# Reading a nanobody interface on PurS, mutation by mutation

The target is PurS, a subunit of phosphoribosylformylglycinamidine synthase, from Synergistales; the sequence shown may be one domain of it. The enzyme catalyzes a step of purine biosynthesis.

Target sequence: MRYRASLLIYLKEGVLDIQGRTILRSLHDLGYGEVQDVRVGKYLRITLEAADESAARRQAEAMCSDLLVNDLIEEYSLVVEEEGK

The site centers on a target strand running from Glu75 to Glu81, whose backbone is open to pairing. Beside it lie greasy and aromatic strand residues (Leu8, Tyr10, Tyr43), a helix carrying Glu53, Arg57 and Glu61, and loop residues Glu13 and Lys85. Acidic side chains are plentiful.

The binder is a nanobody, numbered sequentially along its chain.

Starting design: QVQLVESGGGLVQAGGSLRLSCAVSGRTFSVNFVGWFRQAPGKEREFVAGIILIDGKTYVADSAKGRFTISRDNAKNSVYLQMDSLKPEDTALYYCAAARILYVSERSTTGSYDYWGQGTQVTVSS

Co-folded model of the target and the binder:
């Protein structure tokens, strides 16, 4: 069966967002002085084949821990659904 | 670090309509699924409808299909439950709930949700 994992990855509370600060400075340099803050994250939409939802959950969580999420500085939210349902 | 506040409940005659709102505040990007639950006196909390915030895909319980519609406004960090054709059986305390990790097949399981509102009462008179 085909599953979709919607994965949002973002920095943990208190972790400095270097990319966001660099973007903010660039926006100010371009004249967008009203911009107060920029926070950067990732959105991954993953399609995977699995025997059942339990297998899809295990694979999605394993991918997060093995590669997709650096759990020292990042957190994530995850929704897993069967495609077409 | 996420707070949910429901509003829009009240007293309505059977056949009437109400719109519930769920305002999501705090670290709003840390949740991606919001569900509405309801609890009638003497009964367990039951799933009514849910929505994936980032893409707007919705799930509605069989008891509410065709009568209730869930929607969201990500700019306002709010989720809405439009309830039409209300019946006395819809009388309950309505809660919104949010999840960091949600397996859609377990959307009806209250333990899947990390954050809960205080609830808003809906009373449908015959």
């Amino acid at each position: 069966m085909r599953y979709r994992a919607s994965l949002l990855i973002y920095l943990k509370e208190g972790v400095l967002d270097i990319q966001g600060r660099t973007i903010l400075r660039s926006l100010h340099d371009l004249g967008y002085g009203e911009v107060q803050d920029v926070r950067v994250g990732k959105y991954l939409r993953i399609t995977l084949e699995a025997a059942d939802e339990s297998a899809a959950r295990r694979q999605a969580e394993a991918m997060c821990s093995d590669l997709l999420v650096n759990d020292l500085i990042e957190e994530y939210s995850l929704v897993v659904e069967e495609e077409g349902k | 670090q996420v707070q949910l506040v429901e509003s829009g409940g009240g007293l309505v005659q059977a056949g009437g309509s109400l719109r519930l709102s769920c305002a999501v505040s705090g670290r709003t990007f840390s949740v991606n699924f919001v569900g509405w639950f309801r609890q009638a006196p003497g009964k367990e909390r039951e799933f009514v409808a849910g929505i994936i915030l980032i893409d707007g895909k919705t799930y509605v319980a069989d008891s509410a299909k065709g009568r209730f519609t869930i929607s969201r406004d990500n700019a306002k960090n709010s989720v809405y439950l439009q309830m039409d054709s209300l019946k006395p059986e819809d009388t309950a305390l309505y809660y919104c709930a949010a999840a960091r990790i949600l397996y859609v097949s377990e959307r009806s399981t209250t333990g899947s949700y990390d954050y809960w509102g205080q609830g808003t009462q809906v009373t449908v008179s015959s």

Its CDR3 pairs with the target strand through the backbones of Arg100, Leu102 and Val104. CDR1 reaches Tyr10, Glu13 and Glu75 of the target, and CDR2 reaches Glu81.

No laboratory measurements inform these notes: the structures and the binding effects are all computational predictions. Each round tests one mutation or several together against the template, the best design so far, which is replaced only when a variant is predicted to be better.

## Round 1: p.Phe33Pro/p.Asp55Ser

Together, p.Phe33Pro in CDR1 and p.Asp55Ser in CDR2 are predicted to be strongly deleterious, so the template stays. Phe33 makes only marginal contact with target Val79, while Asp55 sits near target Glu81, a like charge. The variant's modelled placement is unreliable, so its contacts explain nothing. Proline's rigidity may disturb CDR1, but the pair is not separated.

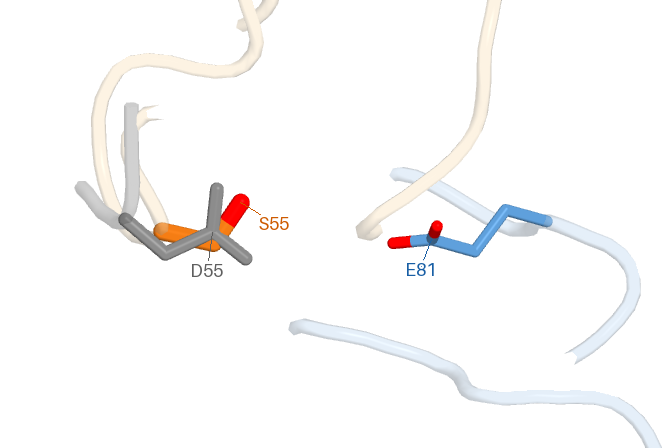
Close-up of p.Asp55Ser, the variant laid onto the earlier design's pose, with the old side chain gray, the new one orange and target Glu81 blue. Each close-up shows one of several predicted models, with close polar atoms joined by dashes; a bond that most other predictions lack is treated as absent in the text.

## Round 2: p.Ser30Gln/p.Arg100His

With p.Ser30Gln in CDR1 and p.Arg100His in CDR3, predicted binding is weaker, and the template is kept. Gln30 adds a side-chain hydrogen bond to target Glu75 and a backbone one to target Tyr10. His100 keeps its bonds to Tyr76 and Leu78 but gives up arginine's contact with Ser77. The smaller side chain at 100 may cost more than Gln30 brings.

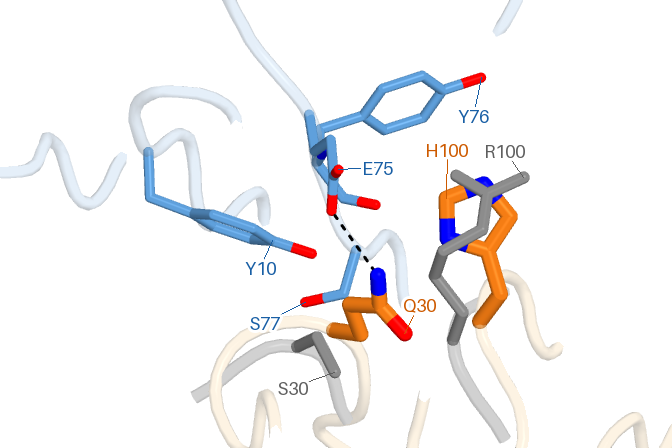
Close-up of p.Arg100His and p.Ser30Gln with target residues Tyr10, Glu75, Tyr76 and Ser77.

## Round 3: p.Arg27His/p.Ile101Met

The mutation p.Arg27His in CDR1, joined by p.Ile101Met in CDR3, is expected to reduce affinity greatly; the template does not change. Arg27 forms salt bridges with target Glu13 and Glu75, and His27 keeps only looser contact with Tyr10 and Glu13. Met101 actually touches more of the target than Ile101, adding Glu61 and Ser77. Lost charge pairing at 27 is a plausible contributor, though the contacts do not settle the size of the drop.

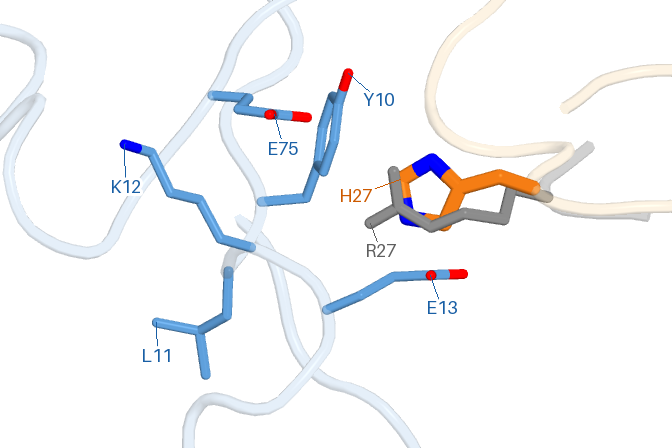
Close-up of p.Arg27His with target residues Tyr10, Leu11, Lys12, Glu13 and Glu75.

## Round 4: p.Tyr59His/p.Ile101Val/p.Leu102Phe

Predicted affinity falls steeply when p.Tyr59His in CDR2 is combined with p.Ile101Val and p.Leu102Phe in CDR3, so the template remains. Yet His59 still hydrogen-bonds target Glu81, Val101 still touches Tyr76 and Leu78, and Phe102 keeps its backbone pairing with Leu78 and Val80. The one listed loss is Arg27's bond to the backbone of target Leu11. These contacts do not account for so large a fall.

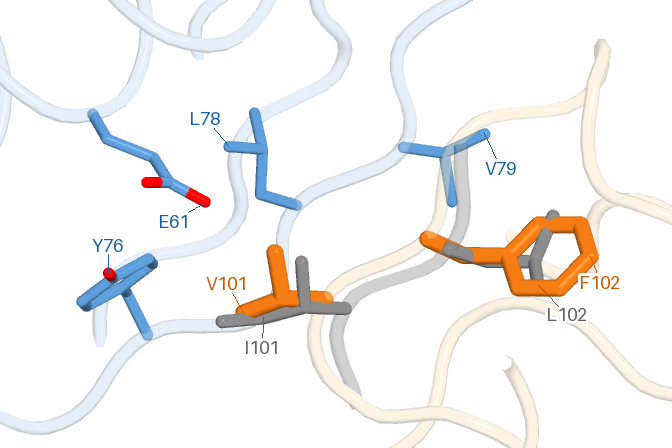
Close-up of p.Leu102Phe and p.Ile101Val with target residues Glu61, Tyr76, Leu78 and Val79.

## Round 5: p.Arg27Asp/p.Val104Leu

The CDR1 mutation p.Arg27Asp and the CDR3 mutation p.Val104Leu are jointly predicted to be deleterious, and the template stands. Arg27's salt bridges with target Glu13 and Glu75 vanish, and Asp27 sits close to Glu75 with the same negative charge. Leu104 keeps its backbone bond to target Val80 and gains contact with Val79. Repulsion at 27 is the likelier problem, although the two changes are not tested apart.

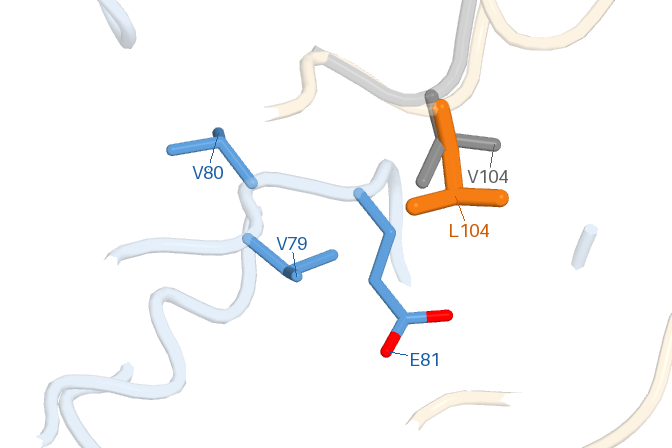
Close-up of p.Val104Leu with target residues Val79, Val80 and Glu81.

## Round 6: p.Phe29Val/p.Tyr103Asn

Putting p.Phe29Val in CDR1 together with p.Tyr103Asn in CDR3 is expected to enhance affinity, and this variant becomes the template. Val29 still touches target Tyr10. Tyr103 gives up its contact with Val80 and its hydrogen bond to Glu61, while Asn103 sits against Glu53 and Arg57. Nearby, Val104 gains a backbone bond to Glu53, but Glu106 loses its salt bridge with Arg57. A small polar residue may suit this charged helix better than tyrosine, but the credit belongs to the pair.

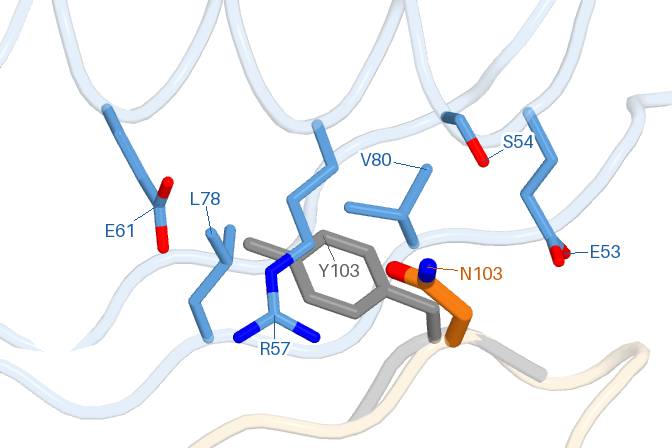
Close-up of p.Tyr103Asn with target residues Glu53, Ser54, Arg57, Glu61, Leu78 and Val80.

## Round 7: p.Ile54Val/p.Lys57Glu/p.Arg100Ser

Two CDR2 mutations, p.Ile54Val and p.Lys57Glu, join p.Arg100Ser in CDR3, and the trio is predicted to be strongly deleterious; the template holds. The binder is modelled in a different position. In the template, Lys57 forms a salt bridge with target Glu81; Glu57 instead pairs with target Arg21, which Val54 also touches. Ser100 keeps no lasting contact. Reversing the charge at 57 probably disfavors the original site, which is rich in acid there.

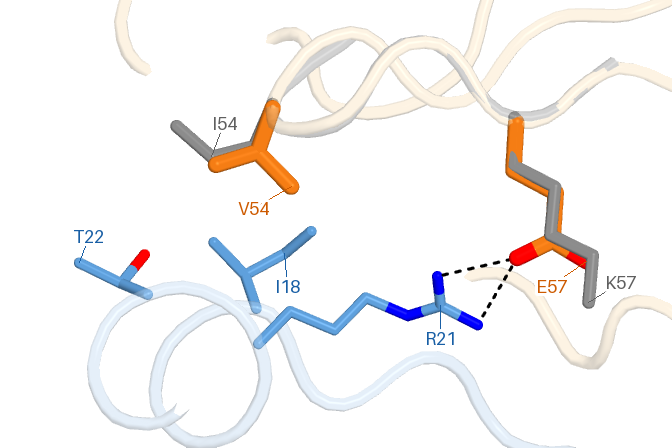
Close-up of p.Ile54Val and p.Lys57Glu, the old binder laid onto the new pose, with target residues Ile18, Arg21 and Thr22.

## Round 8: p.Ile52Leu/p.Lys57Arg/p.Tyr59Leu

For the CDR2 trio p.Ile52Leu, p.Lys57Arg and p.Tyr59Leu, predicted binding is weaker, leaving the template in place. Leu52 still meets target Val79, and Arg57 keeps the salt bridge with Glu81 but loses lysine's bond to the backbone of Lys85. Leu59 has no lasting target contact, whereas Tyr59 hydrogen-bonds Glu81. A nonpolar side chain cannot replace that bond, which may explain part of the loss.

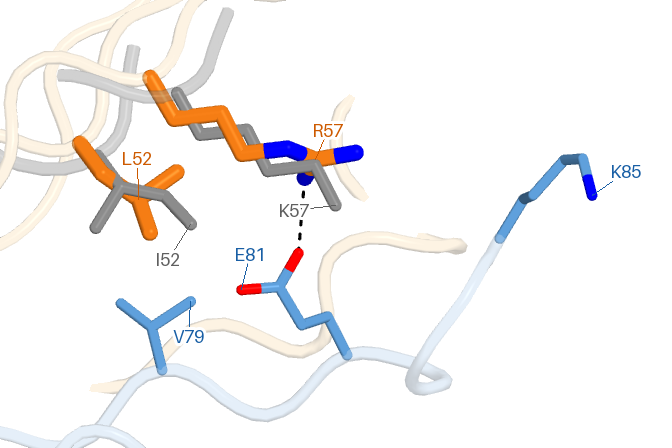
Close-up of p.Lys57Arg and p.Ile52Leu with target residues Val79, Glu81 and Lys85.

## Round 9: p.Arg27His/p.Glu106Asn

Here p.Arg27His in CDR1 and p.Glu106Asn in CDR3 are expected to hurt binding, and the template is unchanged. His27 again touches target Tyr10 and Glu13 without arginine's salt bridges to Glu13 and Glu75. Residue 106 has only slight contact with Glu53 before and after, while Val104 loses its backbone bond to Glu53. The weaker charge pairing at 27 is a reasonable suspect, not an isolated cause.

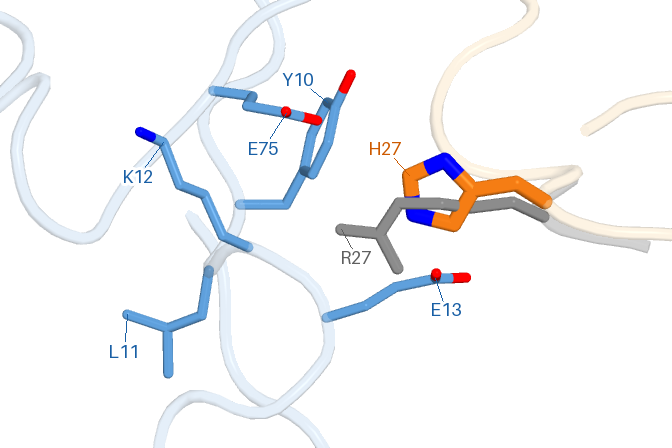
Close-up of p.Arg27His in the current template with target residues Tyr10, Leu11, Lys12, Glu13 and Glu75.

## Round 10: p.Arg27Gly/p.Ile52Arg

Predicted affinity drops severely with p.Arg27Gly in CDR1 and p.Ile52Arg in CDR2, so the template carries on. Glycine has no side chain to replace Arg27's contacts with target Tyr10, Glu13 and Glu75. Ile52 normally rests on target Val79, a greasy spot where a charged arginine is likely unwelcome. The modelled placement is too uncertain to say more.

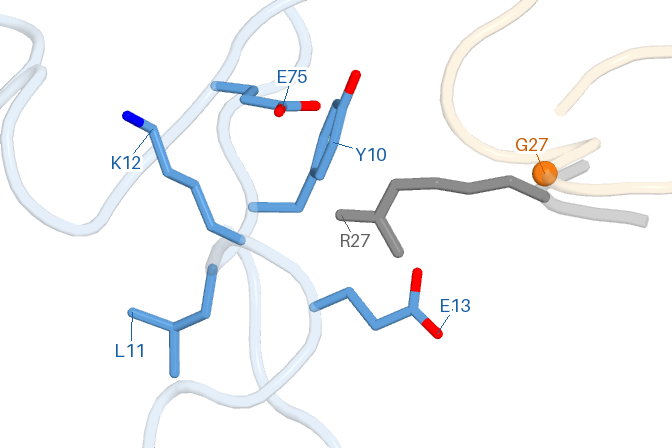
Close-up of p.Arg27Gly with target residues Tyr10, Leu11, Lys12, Glu13 and Glu75.

## Round 11: p.Asn32Val/p.Leu102Ser

The pair p.Asn32Val in CDR1 and p.Leu102Ser in CDR3 is predicted to be highly deleterious; the template survives. Val32 loses asparagine's bond to the backbone of target Ser6 but touches both Leu78 and Val79. Ser102 retains backbone pairing with Leu78 and Val80. Replacing a large greasy side chain with a small polar one at 102 may matter, but the retained contacts do not show why.

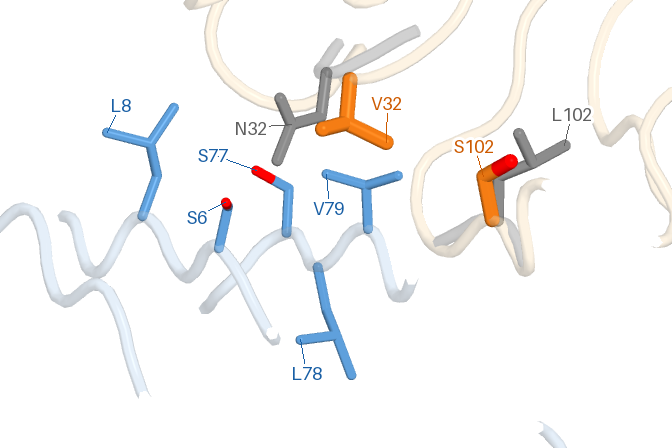
Close-up of p.Asn32Val and p.Leu102Ser with target residues Ser6, Leu8, Leu78, Ser77 and Val79.

## Round 12: p.Phe33Leu/p.Lys57Arg

Combining p.Phe33Leu in CDR1 with p.Lys57Arg in CDR2 is expected to reduce affinity drastically, and the template is retained. Phe33 has just a slight contact with target Val79; Lys57 pairs with Glu81 and bonds to the backbone of Lys85. The variant has no dependable modelled placement. Losing the aromatic ring at 33 may be costly, since p.Lys57Arg preserves positive charge.

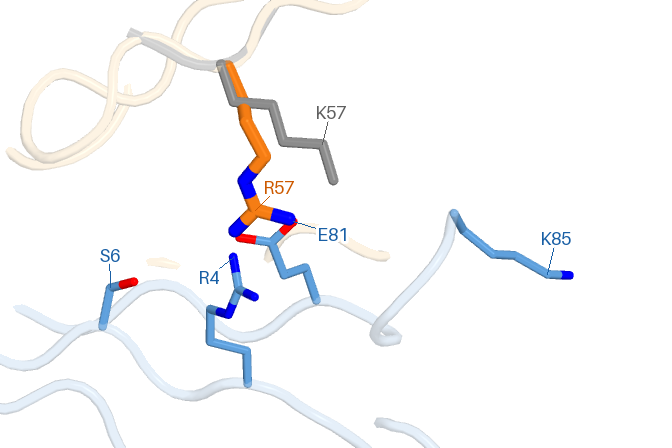
Close-up of p.Lys57Arg, the variant laid onto the earlier design's pose, with target residues Arg4, Ser6, Glu81 and Lys85.

## Round 13: p.Asp55Ser/p.Lys57Arg/p.Leu102Val

With p.Asp55Ser and p.Lys57Arg in CDR2 and p.Leu102Val in CDR3, predicted binding is weaker, and the template stays put. Asp55 gives up a salt bridge with target Arg45, and Ser55 offers only faint contact with Tyr43. Arg57 keeps its pairing with Glu81 but sits near Arg4, a like charge. Val102 holds its backbone bonds. The altered charges in CDR2 are a likely contributor.

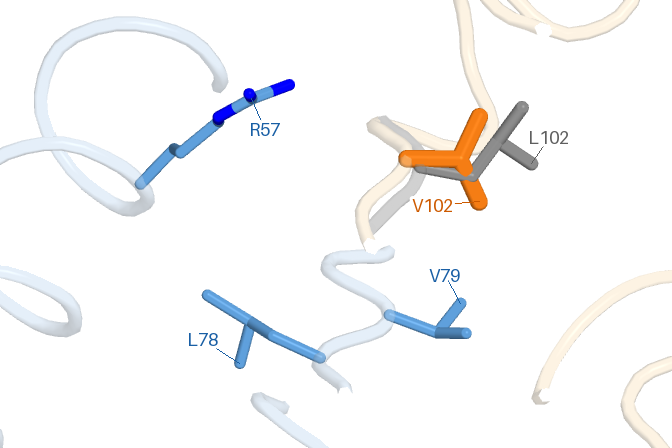
Close-up of p.Leu102Val with target residues Arg57, Leu78 and Val79.

## Round 14: p.Arg27Trp/p.Ile101Trp

Two tryptophans, p.Arg27Trp in CDR1 and p.Ile101Trp in CDR3, are predicted to be severely deleterious, so the template is not replaced. Trp27 still touches target Tyr10 and Glu13 but cannot form salt bridges. Trp101 gains a bond to the backbone of Tyr76 yet loses contact with Leu78, and neighboring Arg100 loses its side-chain contacts with Tyr76 and Ser77. Tryptophan's bulk may crowd this part of CDR3.

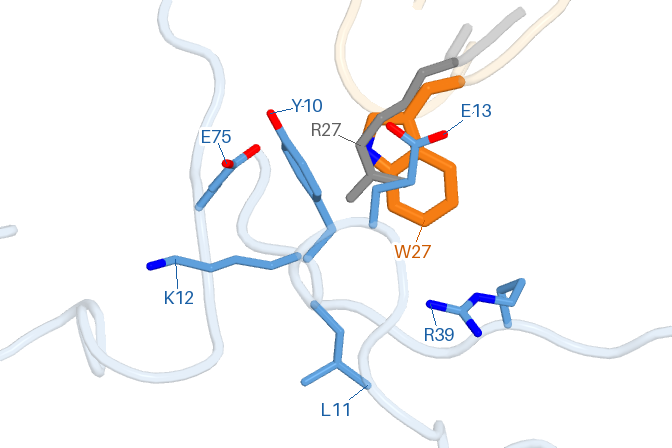
Close-up of p.Arg27Trp with target residues Tyr10, Leu11, Lys12, Glu13, Arg39 and Glu75.

## Round 15: p.Arg27Asn/p.Ser30Gln/p.Asn32Met

The CDR1 trio p.Arg27Asn, p.Ser30Gln and p.Asn32Met is predicted to be beneficial, and it becomes the new template. Asn27 loses both salt bridges but hydrogen-bonds target Glu13. Gln30 bonds to Glu75 through its side chain and to Ser77 through its backbone. Met32 trades a bond to the backbone of Ser6 for contact with Leu7, Leu8, Ser77, Leu78 and Val79. Its greasy side chain probably suits that patch, though the three changes share the credit.

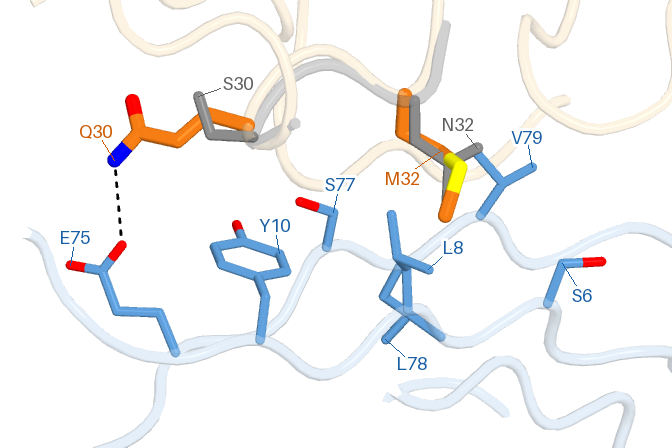
Close-up of p.Asn32Met and p.Ser30Gln with target residues Ser6, Leu8, Tyr10, Glu75, Ser77, Leu78 and Val79.

## Round 16: p.Leu102Arg/p.Ser105Thr

In CDR3, p.Leu102Arg with p.Ser105Thr is expected to weaken binding heavily, and the template persists. Leu102 loses its backbone pairing with target Leu78 and Val80, and residue 105 loses its bonds to Glu53. Neither new residue keeps a lasting contact. A charged side chain at 102 is probably a poor fit among greasy neighbors.

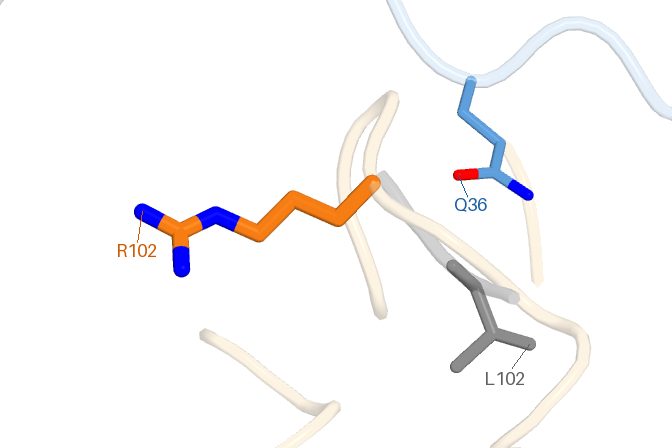
Close-up of p.Leu102Arg, the old binder laid onto the new pose, with target residue Gln36.

## Round 17: p.Phe33Leu/p.Leu102Gln

Predicted affinity falls far with p.Phe33Leu in CDR1 and p.Leu102Gln in CDR3; the template goes forward as it is. Phe33 only grazes target Val79, whereas Leu102 pairs by backbone with Leu78 and Val80. No trustworthy placement is modelled, so new contacts cannot be read. Loss of the ring at 33 and added polarity at 102 are both possible causes.

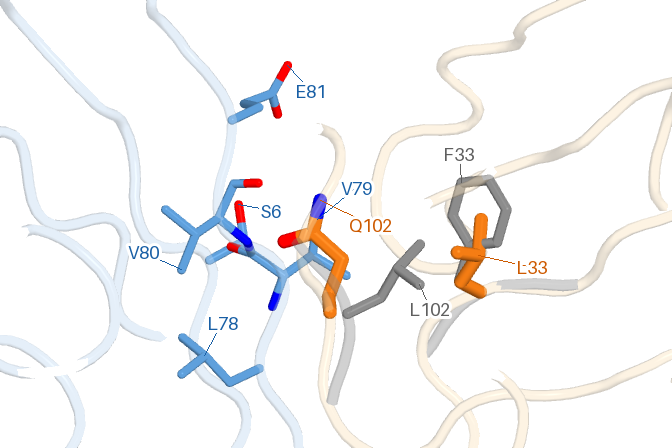
Close-up of p.Leu102Gln and p.Phe33Leu, the variant laid onto the earlier design's pose, with target residues Ser6, Leu78, Val79, Val80 and Glu81.

## Round 18: p.Tyr59Thr/p.Ser105Thr

The combination of p.Tyr59Thr in CDR2 and p.Ser105Thr in CDR3 is predicted to be strongly deleterious, and the template is kept. Thr59 loses tyrosine's hydrogen bond to target Glu81. Thr105 keeps both bonds to Glu53 and adds contact with it. The shorter side chain at 59 is therefore the more visible loss.

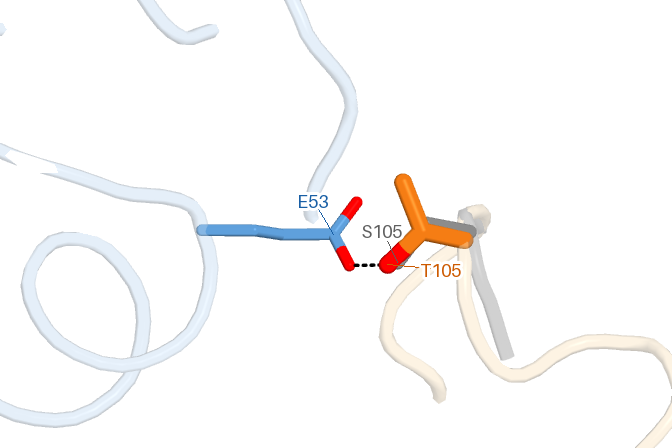
Close-up of p.Ser105Thr with target residue Glu53.

## The best design and what the target wants

The best design is the Round 15 variant. It differs from the start by p.Arg27Asn, p.Phe29Val, p.Ser30Gln, p.Asn32Met and p.Tyr103Asn, and its predicted binding is stronger than the starting design's.

Final design: QVQLVESGGGLVQAGGSLRLSCAVSGNTVQVMFVGWFRQAPGKEREFVAGIILIDGKTYVADSAKGRFTISRDNAKNSVYLQMDSLKPEDTALYYCAAARILNVSERSTTGSYDYWGQGTQVTVSS

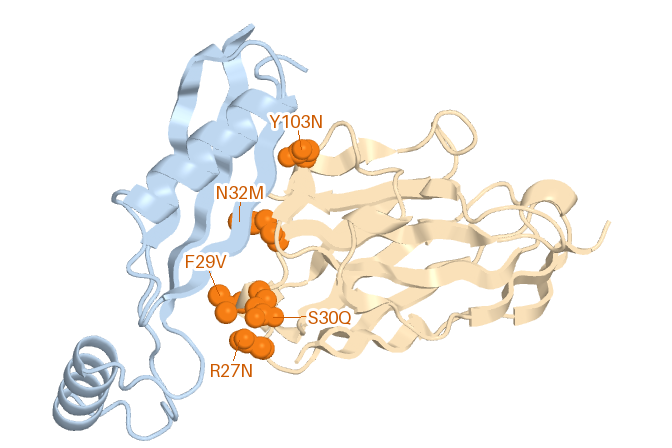
The whole final complex, target pale blue and binder pale orange, with the side chains that differ from the start shown as orange spheres.

The predictions favor a CDR3 that pairs with the target strand through residues 100, 102 and 104. Keep Arg100, Ile101 and Leu102: every replacement tried there sits in a weaker variant, always in company. Backbone pairing alone is not enough, since several of those variants retain it. Ser105 is also best left alone, and Asn103 is favored beside the helix.

In CDR2, the predictions favor Lys57 and Tyr59 facing target Glu81, with greasy Ile52 against Val79. Arginine at 57 keeps the charge but never appears in an improved variant; glutamate there goes with a large loss. Removing Asp55, despite its closeness to Glu81, brings no predicted gain.

In CDR1, polar Asn27 and Gln30 suit target Glu13 and Glu75, while Met32 covers the greasy patch. Arg27's salt bridges are evidently not indispensable, yet histidine, aspartate, glycine and tryptophan at 27 all fall in weaker variants. Gln30 appears in both a weaker and a stronger variant, so its value depends on its partners or remains unproven. Keep Phe33 too: all three variants that change it fare far worse, although it hardly meets the target, which hints at a role in supporting the loop.

Above all, avoid added negative charge near the target's acids and polar or charged side chains at its greasy strand. Because every round changes several residues, these lessons are leads for single-mutation tests, not settled rules.